Nanobody designs against a Corynebacterium cupin domain

The target was a cupin type-2 domain-containing protein from Corynebacterium, possibly just one domain of it.

Target sequence: MSFHDVIAAAPAPVDGDGPAVQRLQTADGVNLIAMRFRAGQSLPDHRAAHPILVQCMEGRVRFSVGDRTETLTPGRVAHLPSMVPHRVDADEDSVFLLSMLT

Starting nanobody: QVQLQESGGGVVGPGGSLRLACAFSGRTSGISVAAWFRQTPGEERDFVAAIDLNNGSTSYGDFVEGRFTITRDNAKNTVNLQMNFLKPEDTADYYCAAYPYTGFILWNEYWGQGTQVTVSS

Structure prediction before any mutation:
Amino acid sequence: MSFHDVIAAAPAPVDGDGPAVQRLQTADGVNLIAMRFRAGQSLPDHRAAHPILVQCMEGRVRFSVGDRTETLTPGRVAHLPSMVPHRVDADEDSVFLLSMLT
Amino acid sequence: QVQLQESGGGVVGPGGSLRLACAFSGRTSGISVAAWFRQTPGEERDFVAAIDLNNGSTSYGDFVEGRFTITRDNAKNTVNLQMNFLKPEDTADYYCAAYPYTGFILWNEYWGQGTQVTVSS
């Protein structure tokens, strides 16, 4: 059994176009990755090799798949199958949790 | 950088089998994921299968329905797609892709030239 305080564990913000990234867990069928975005940072179109659940734990991000964009704020979860292209754009300073189902 | 060459395409009847191969050459170190995609004219490339070259785990597009198997052969430096129980809707150009190591993000992939699979009576 493991516990993660995702907002507290998220790394300090970094300069540049993309977020700061911290792996929280690599085991037991799931990889947990916390990310800290400054407003305006993004992850441009990319894929994950495994199915993912994505959540905005604090702040506001836009999650885009093809032509569809969903705003993620706390309380919303998106699921995406393996190898589907997607991008993340932060509208505010945000903490983002990626749960990769391995 | 890395170069990819597909082979094994051809014409087969419904219910038949084909085995596609993707040969890697050039700078092959630093590739984390290999994948197969397919494309019909006028459409975007659809994901078929992927293999994580670090841990061997595989994933498949929903339409595969257990009919295809992706494997790797480290000795031949190839990634293969065994396609069984082929249907006319599997007719497409099949492309191999390679993704550089990035940890958990797959982007900046390399593509092969494609190999045609035709399933017809």

The site comprised the target's strand residues Val21, Ile33, Met35 and Leu43, a loop running from Pro44 to His50, and Ser82 and Met83 in another loop. Numbering is sequential along each chain and follows no antibody scheme. All structures and binding effects here were computed, and none was measured. Every swap was made in the nanobody and compared with the baseline, the best design up to that point.

Design 1. The swap p.Ala35Val enlarged a CDR1 residue that grazed the target's Met83. Predicted binding was weaker. The variant could not be placed reliably on the target, so its contacts were unknown, but a branched side chain may have needed more room than this position offered.

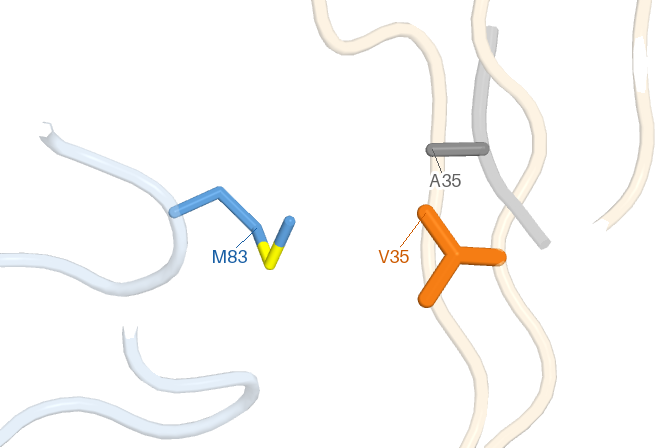
Close-up of p.Ala35Val by Met83, with the old side chain gray, the new one orange and target residues blue. Here and below, any dashes link polar atoms that lie close in one sampled model; the text counts only contacts that most of the models share.

Design 2. In p.Val33Tyr/p.Pro100Arg, the CDR1 valine had lightly touched the target's Ala49, while the CDR3 proline had no steady partner. The pair weakened predicted binding and left the pose uncertain. Added bulk at 33 or the loss of proline's constraint on CDR3 could have been responsible.

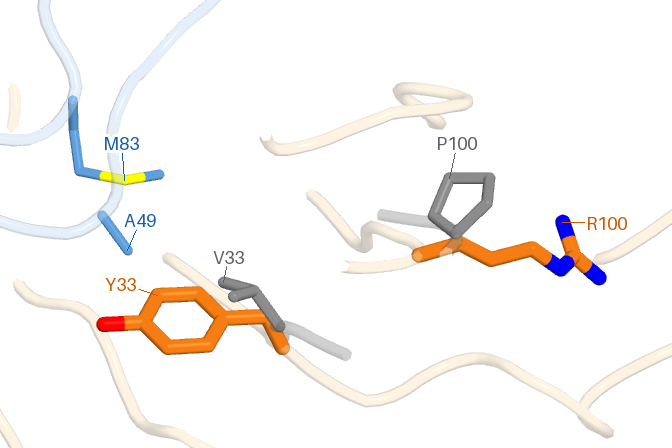
Close-up of p.Val33Tyr/p.Pro100Arg with the target's Ala49 and Met83.

Design 3. Two CDR1 residues changed in p.Val33Pro/p.Ala35Val, both previously in faint contact with the target, at Ala49 and Met83 respectively. Predicted binding became much weaker, with no dependable pose. The loss exceeded that from Val35 alone, suggesting a further cost from proline, which restricts the backbone and lacks an amide hydrogen.

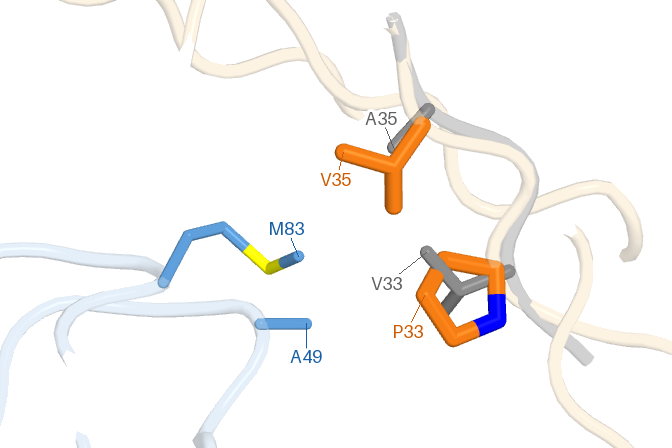
The p.Val33Pro/p.Ala35Val variant laid onto the baseline pose, with the target's Ala49 and Met83.

Design 4. The swap p.Phe104Pro replaced a CDR3 ring that lay against the target's Val21, Ile33, Met35 and Leu98. The result was weaker predicted binding. No convincing pose emerged. Proline probably could not cover this hydrophobic patch, and it may also have bent the loop.

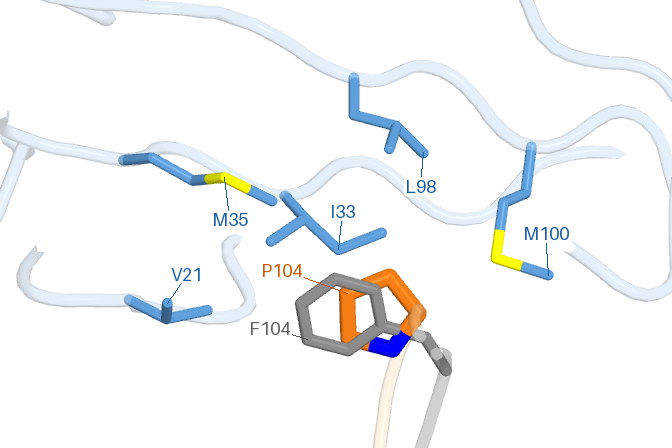
Close-up of p.Phe104Pro with the target's Val21, Ile33, Met35, Leu98 and Met100.

Design 5. Next came p.Ile105Ser/p.Leu106Ser in CDR3. Ile105 had rested on the target's Leu43 and His46. Leu106 had contacted the target's Arg47, Ala48, Ala49 and Met83, and shared a backbone-to-backbone hydrogen bond with Arg47. Binding was predicted to be weaker, and the pose was unresolved. Two small polar side chains presumably buried too little nonpolar surface.

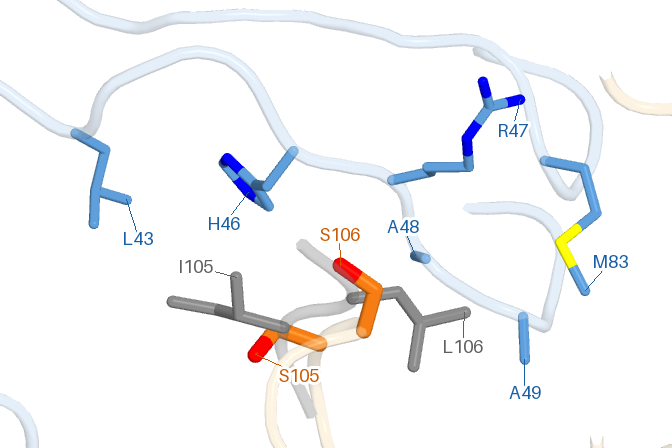
Close-up of p.Ile105Ser/p.Leu106Ser with the target's Leu43, His46 to Ala49 and Met83.

Design 6. On its own, p.Leu106Ser removed the side chain lying between the target's Arg47 to Ala49 stretch and Met83. This was enough to weaken predicted binding and leave no reliable placement. Serine could in principle make the same backbone hydrogen bond, so the leucine's packing seemed to matter in its own right.

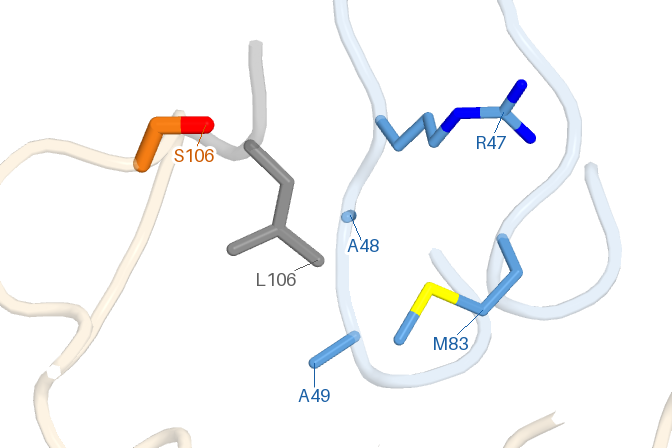
Close-up of p.Leu106Ser with the target's Arg47, Ala48, Ala49 and Met83.

Design 7. The pair p.Asp52Ile/p.Phe104Leu changed a CDR2 aspartate that brushed the target's His50 and the ring on the target's Val21, Ile33, Met35 and Leu98 patch. Predicted binding came out weaker, without a trustworthy pose. Leucine may have covered the patch less fully, or isoleucine may have suited the histidine poorly; the two effects were not separated.

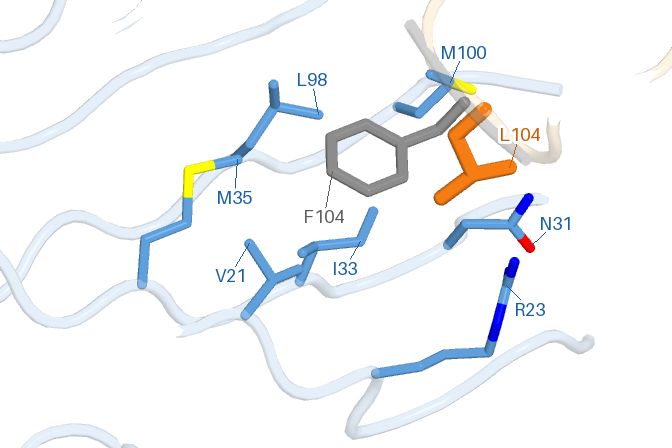
Close-up of the p.Phe104Leu swap with target residues including Val21, Ile33, Met35 and Leu98.

Design 8. With p.Leu106Trp, a large aromatic replaced the leucine beside the target's Arg47, Ala48, Ala49 and Met83. Weaker binding was predicted, and the nanobody had no settled position. Since both serine and tryptophan fared poorly, the space appeared to need a particular fit.

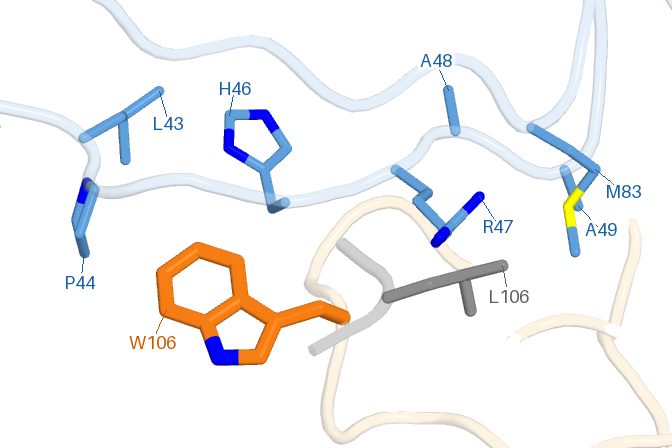
Close-up of p.Leu106Trp with target residues including His46 to Ala49 and Met83.

Design 9. The swap p.Trp107Met removed a CDR3 indole that leaned on the target's Pro44 and His46. Predicted binding was essentially unchanged. Methionine only skimmed the target's Pro44, Asp45 and His46, which suggested that the large ring had contributed little. Trp107 stayed in the baseline.

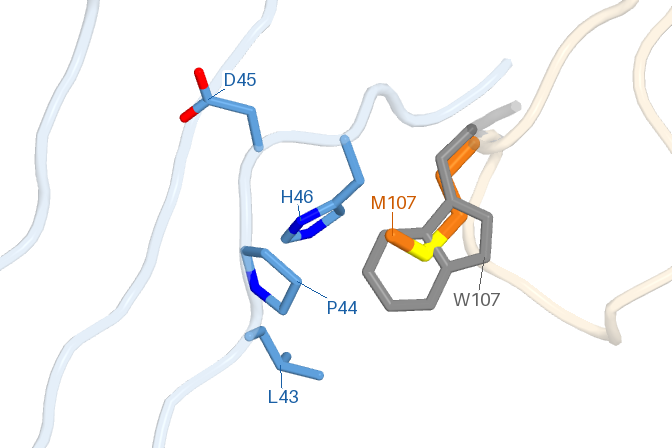
Close-up of p.Trp107Met with the target's Leu43, Pro44, Asp45 and His46.

Design 10. In p.Leu106Ile, an isomer replaced the leucine that contacted the target's Arg47 to Ala49 and Met83. Predicted binding was much weaker, and no credible pose was found. Size and hydrophobicity had hardly changed, so shape was the likely cause. Isoleucine branches next to the backbone, where it might have disturbed the hydrogen bond with the target's Arg47.

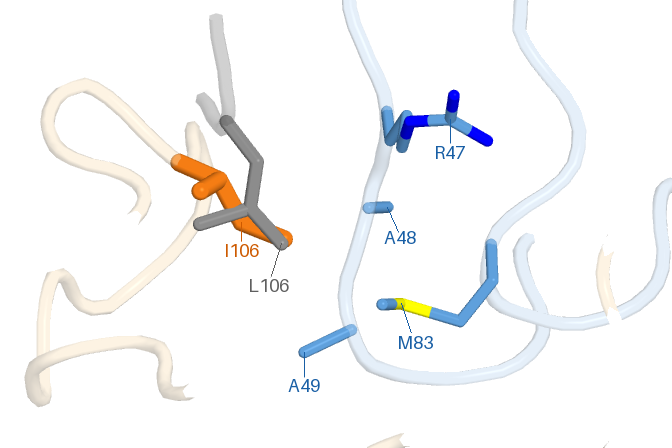
Close-up of p.Leu106Ile with the target's Arg47, Ala48, Ala49 and Met83.

Design 11. The pair p.Ser57Asp/p.Trp107Val altered a CDR2 serine at the fringe of the target's His50 and the tryptophan on the target's Pro44 and His46. Predicted binding stayed about level, and neither swap was kept. Asp57 sat more closely against His50, while Val107 retained only His46. Position 107 again seemed to tolerate a smaller side chain.

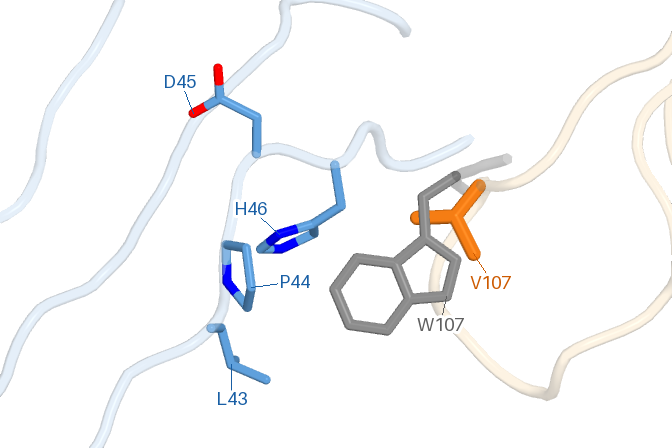
Close-up of the p.Trp107Val swap with the target's Leu43, Pro44, Asp45 and His46.

Design 12. In p.Ile105Ala/p.Trp107Arg, the old isoleucine had touched the target's Leu43 and His46, and the tryptophan its Pro44 and His46. Predicted binding was stronger, and this became the baseline. Both new residues contacted His46, but the Leu43 and Pro44 contacts were gone, so packing did not explain the gain. Arginine's charge may have suited the nearby target Asp45, although neither swap was tested alone.

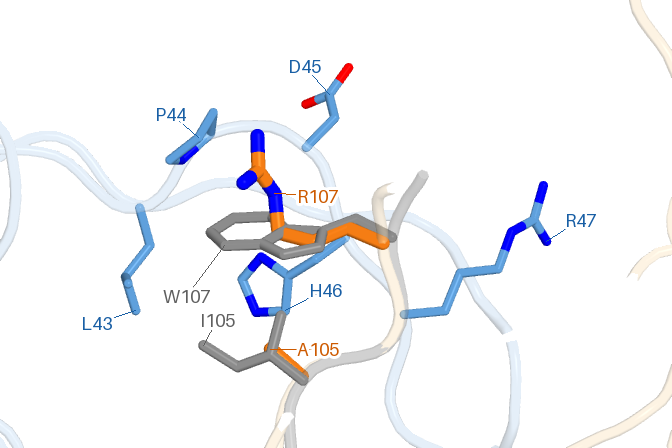
Close-up of p.Ile105Ala/p.Trp107Arg with the target's Leu43 through Arg47.

Design 13. The swap p.Ala105Met lengthened a side chain that now reached only the target's His46. It strengthened predicted binding and was carried forward alongside Arg107. Met105 contacted both Leu43 and His46 on the target, and the nanobody's Arg107 picked up the target's Pro44. A flexible, unbranched chain probably filled space that alanine had left empty.

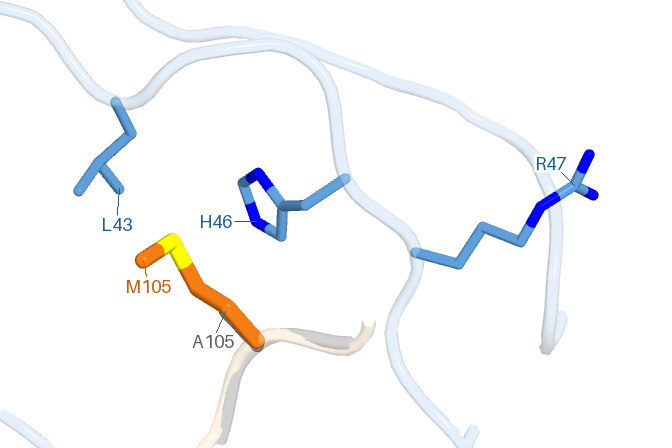
Close-up of p.Ala105Met with the target's Leu43, His46 and Arg47.

Design 14. Here p.Ser57Asp was tried alone, replacing the serine that grazed the target's His50. There was no appreciable change in predicted binding, and serine stayed. Asp57 moved against His50, but the nanobody's Asp52 lost the hydrogen bond it made to that histidine in the baseline. One interaction may simply have been traded for another.

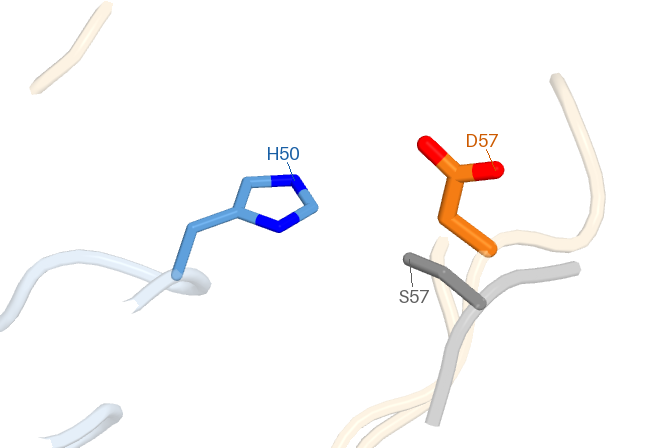
Close-up of p.Ser57Asp with the target's His50.

Design 15. The swap p.Asp52Arg reversed the charge of the residue hydrogen-bonded to the target's His50. Much weaker binding was predicted. The pose shifted, and Arg52 hydrogen-bonded to the backbone of the target's Leu101 and Thr102. The nanobody's Ser32 gained a hydrogen bond to the target's His50, and its Val33 and Tyr99 met the target's Ala49. However, Leu106 lost its backbone bond to the target's Arg47, while Phe104 and Arg107 left the target's Leu43 and Pro44, respectively. The long cationic chain apparently favored a placement that loosened CDR3.

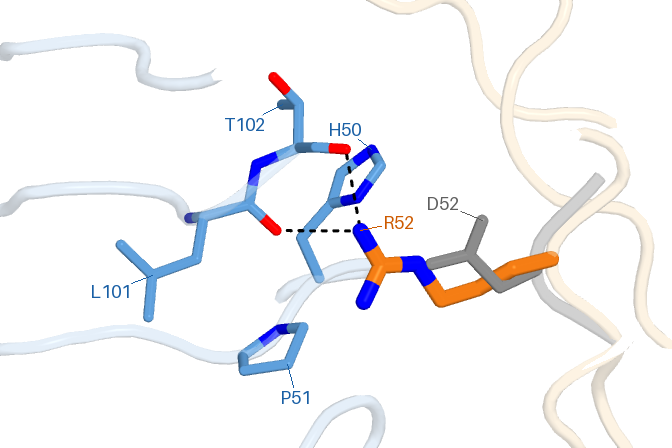
The baseline nanobody laid onto the p.Asp52Arg pose, with the target's His50, Pro51, Leu101 and Thr102.

Design 16. In p.Ser59Leu/p.Leu106Val, the CDR2 serine had lightly touched the target's Ala49, Ser82 and Met83. Leu106 had contacted the target's Arg47, Ala49 and Met83 and made the backbone bond. Together the swaps left predicted binding far weaker and the pose undetermined. Valine branches near the backbone as isoleucine does, so the result echoed design 10, though crowding by Leu59 could also have contributed.

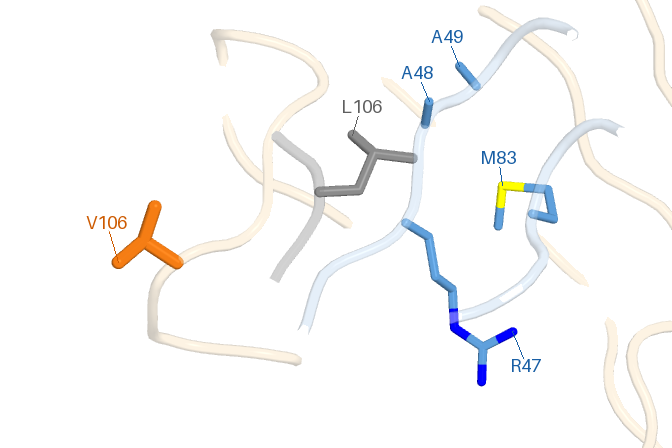
The variant carrying p.Leu106Val laid onto the baseline pose, with the target's Arg47, Ala48, Ala49 and Met83.

Design 17. With p.Asp52Gln, a neutral amide replaced the aspartate bonded to the target's His50. Predicted binding held steady, and the baseline was retained. Gln52 only brushed the target's Ala49 and His50. Elsewhere in the nanobody, Ser57 hydrogen-bonded to the target's His50, Ser59 bonded to the target's Ala49 backbone, and Phe37 reached the target's Met83. These contacts may have compensated, and a negative charge at 52 appeared dispensable.

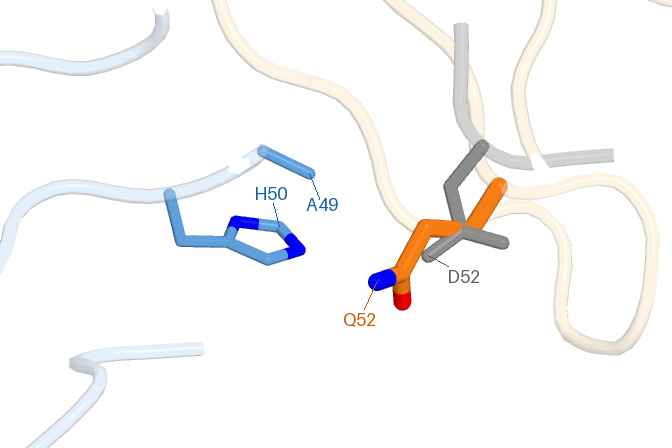
Close-up of p.Asp52Gln with the target's Ala49 and His50.

Design 18. The swap p.Tyr99Phe took the hydroxyl off a CDR3 ring that rested on the target's Met83. Predicted binding grew stronger, making this the baseline. Phe99 contacted the target's Arg47 as well as Met83, and framework residues Phe37 and Phe47 gained the target's Met83 and Ser82, respectively. The nanobody's Ala50 lost its Met83 contact, and the bond to the target's His50 passed from Asp52 to Ser57. Removing the polar group plausibly let the aromatic rings settle more closely around the methionine.

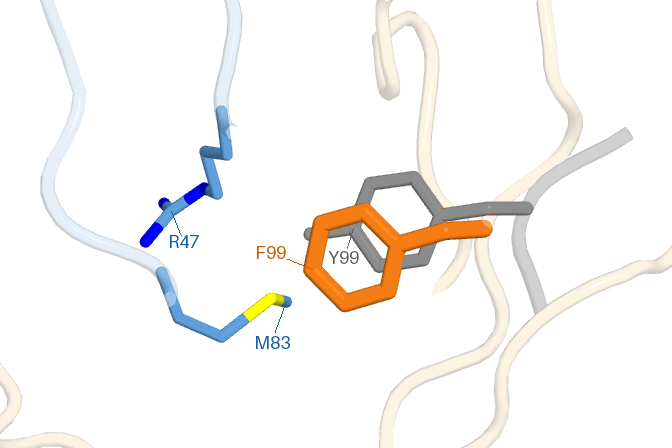
Close-up of p.Tyr99Phe with the target's Arg47 and Met83.

Design 19. The CDR1 pair p.Ser32Gly/p.Val33Tyr replaced a serine with no steady target contact and the valine that skimmed the target's Ala49. The outcome was weaker predicted binding. Tyr33 pressed against Ala49, and Gly32 found no partner. Meanwhile the nanobody's Ser57 lost its bond to the target's His50, and Phe104 and Met105 lost the target's Leu43 and Pro44, respectively. The ring may have nudged the nanobody away, consistent with design 2, but tyrosine was never tested alone.

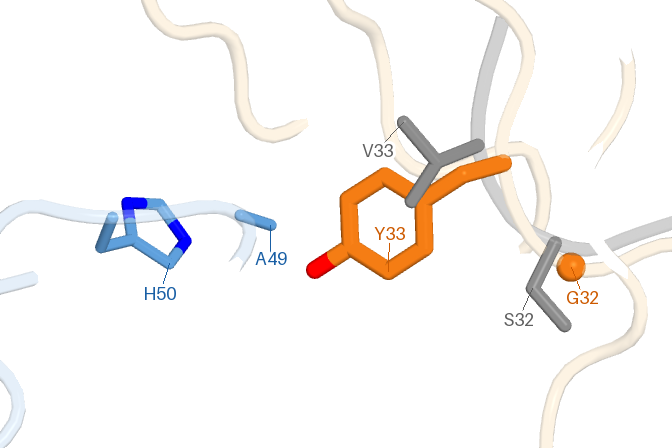
Close-up of p.Ser32Gly/p.Val33Tyr with the target's Ala49 and His50.

The best overall was design 18, which carried p.Tyr99Phe/p.Ile105Met/p.Trp107Arg. Its predicted binding was much stronger than that of the starting nanobody, and its interface was modelled with confidence.

Final nanobody: QVQLQESGGGVVGPGGSLRLACAFSGRTSGISVAAWFRQTPGEERDFVAAIDLNNGSTSYGDFVEGRFTITRDNAKNTVNLQMNFLKPEDTADYYCAAFPYTGFMLRNEYWGQGTQVTVSS

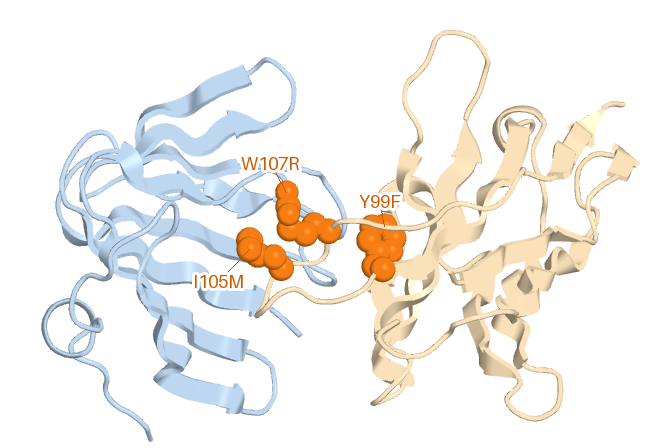
The final complex, with the target pale blue, the nanobody pale orange and the side chains that differ from the start shown as orange spheres.

For this target, the predictions favored a largely hydrophobic CDR3 laid along the loop. They favored phenylalanine at 104, covering the target's Val21, Ile33, Met35 and Leu43, and methionine at 105, reaching its Leu43, Pro44 and His46. Leucine at 106 outperformed every alternative tried, fitting against the target's Arg47, Ala49 and Met83 while pairing backbones with Arg47. Phenylalanine was preferred to tyrosine at 99, where it joined the nanobody's Phe37 and Phe47 around the target's Met83.

Polar contacts completed the modelled interface. At the tolerant position 107, arginine touched the target's Pro44 and His46 and hydrogen-bonded to its Asp45 backbone. The nanobody's Glu109, never varied, formed a salt bridge with the target's Arg47, while Ser57 and Ser59 bonded to the target's His50 and Ala49 backbone, respectively.

The predictions argued against small polar, bulky or beta-branched residues at nanobody position 106, proline at 104, arginine at 52 and valine at 35. Tyrosine or proline at 33 also looked unfavorable, though only combinations were tried. Overall, they favored keeping CDR3 seated over gaining peripheral contacts at its expense.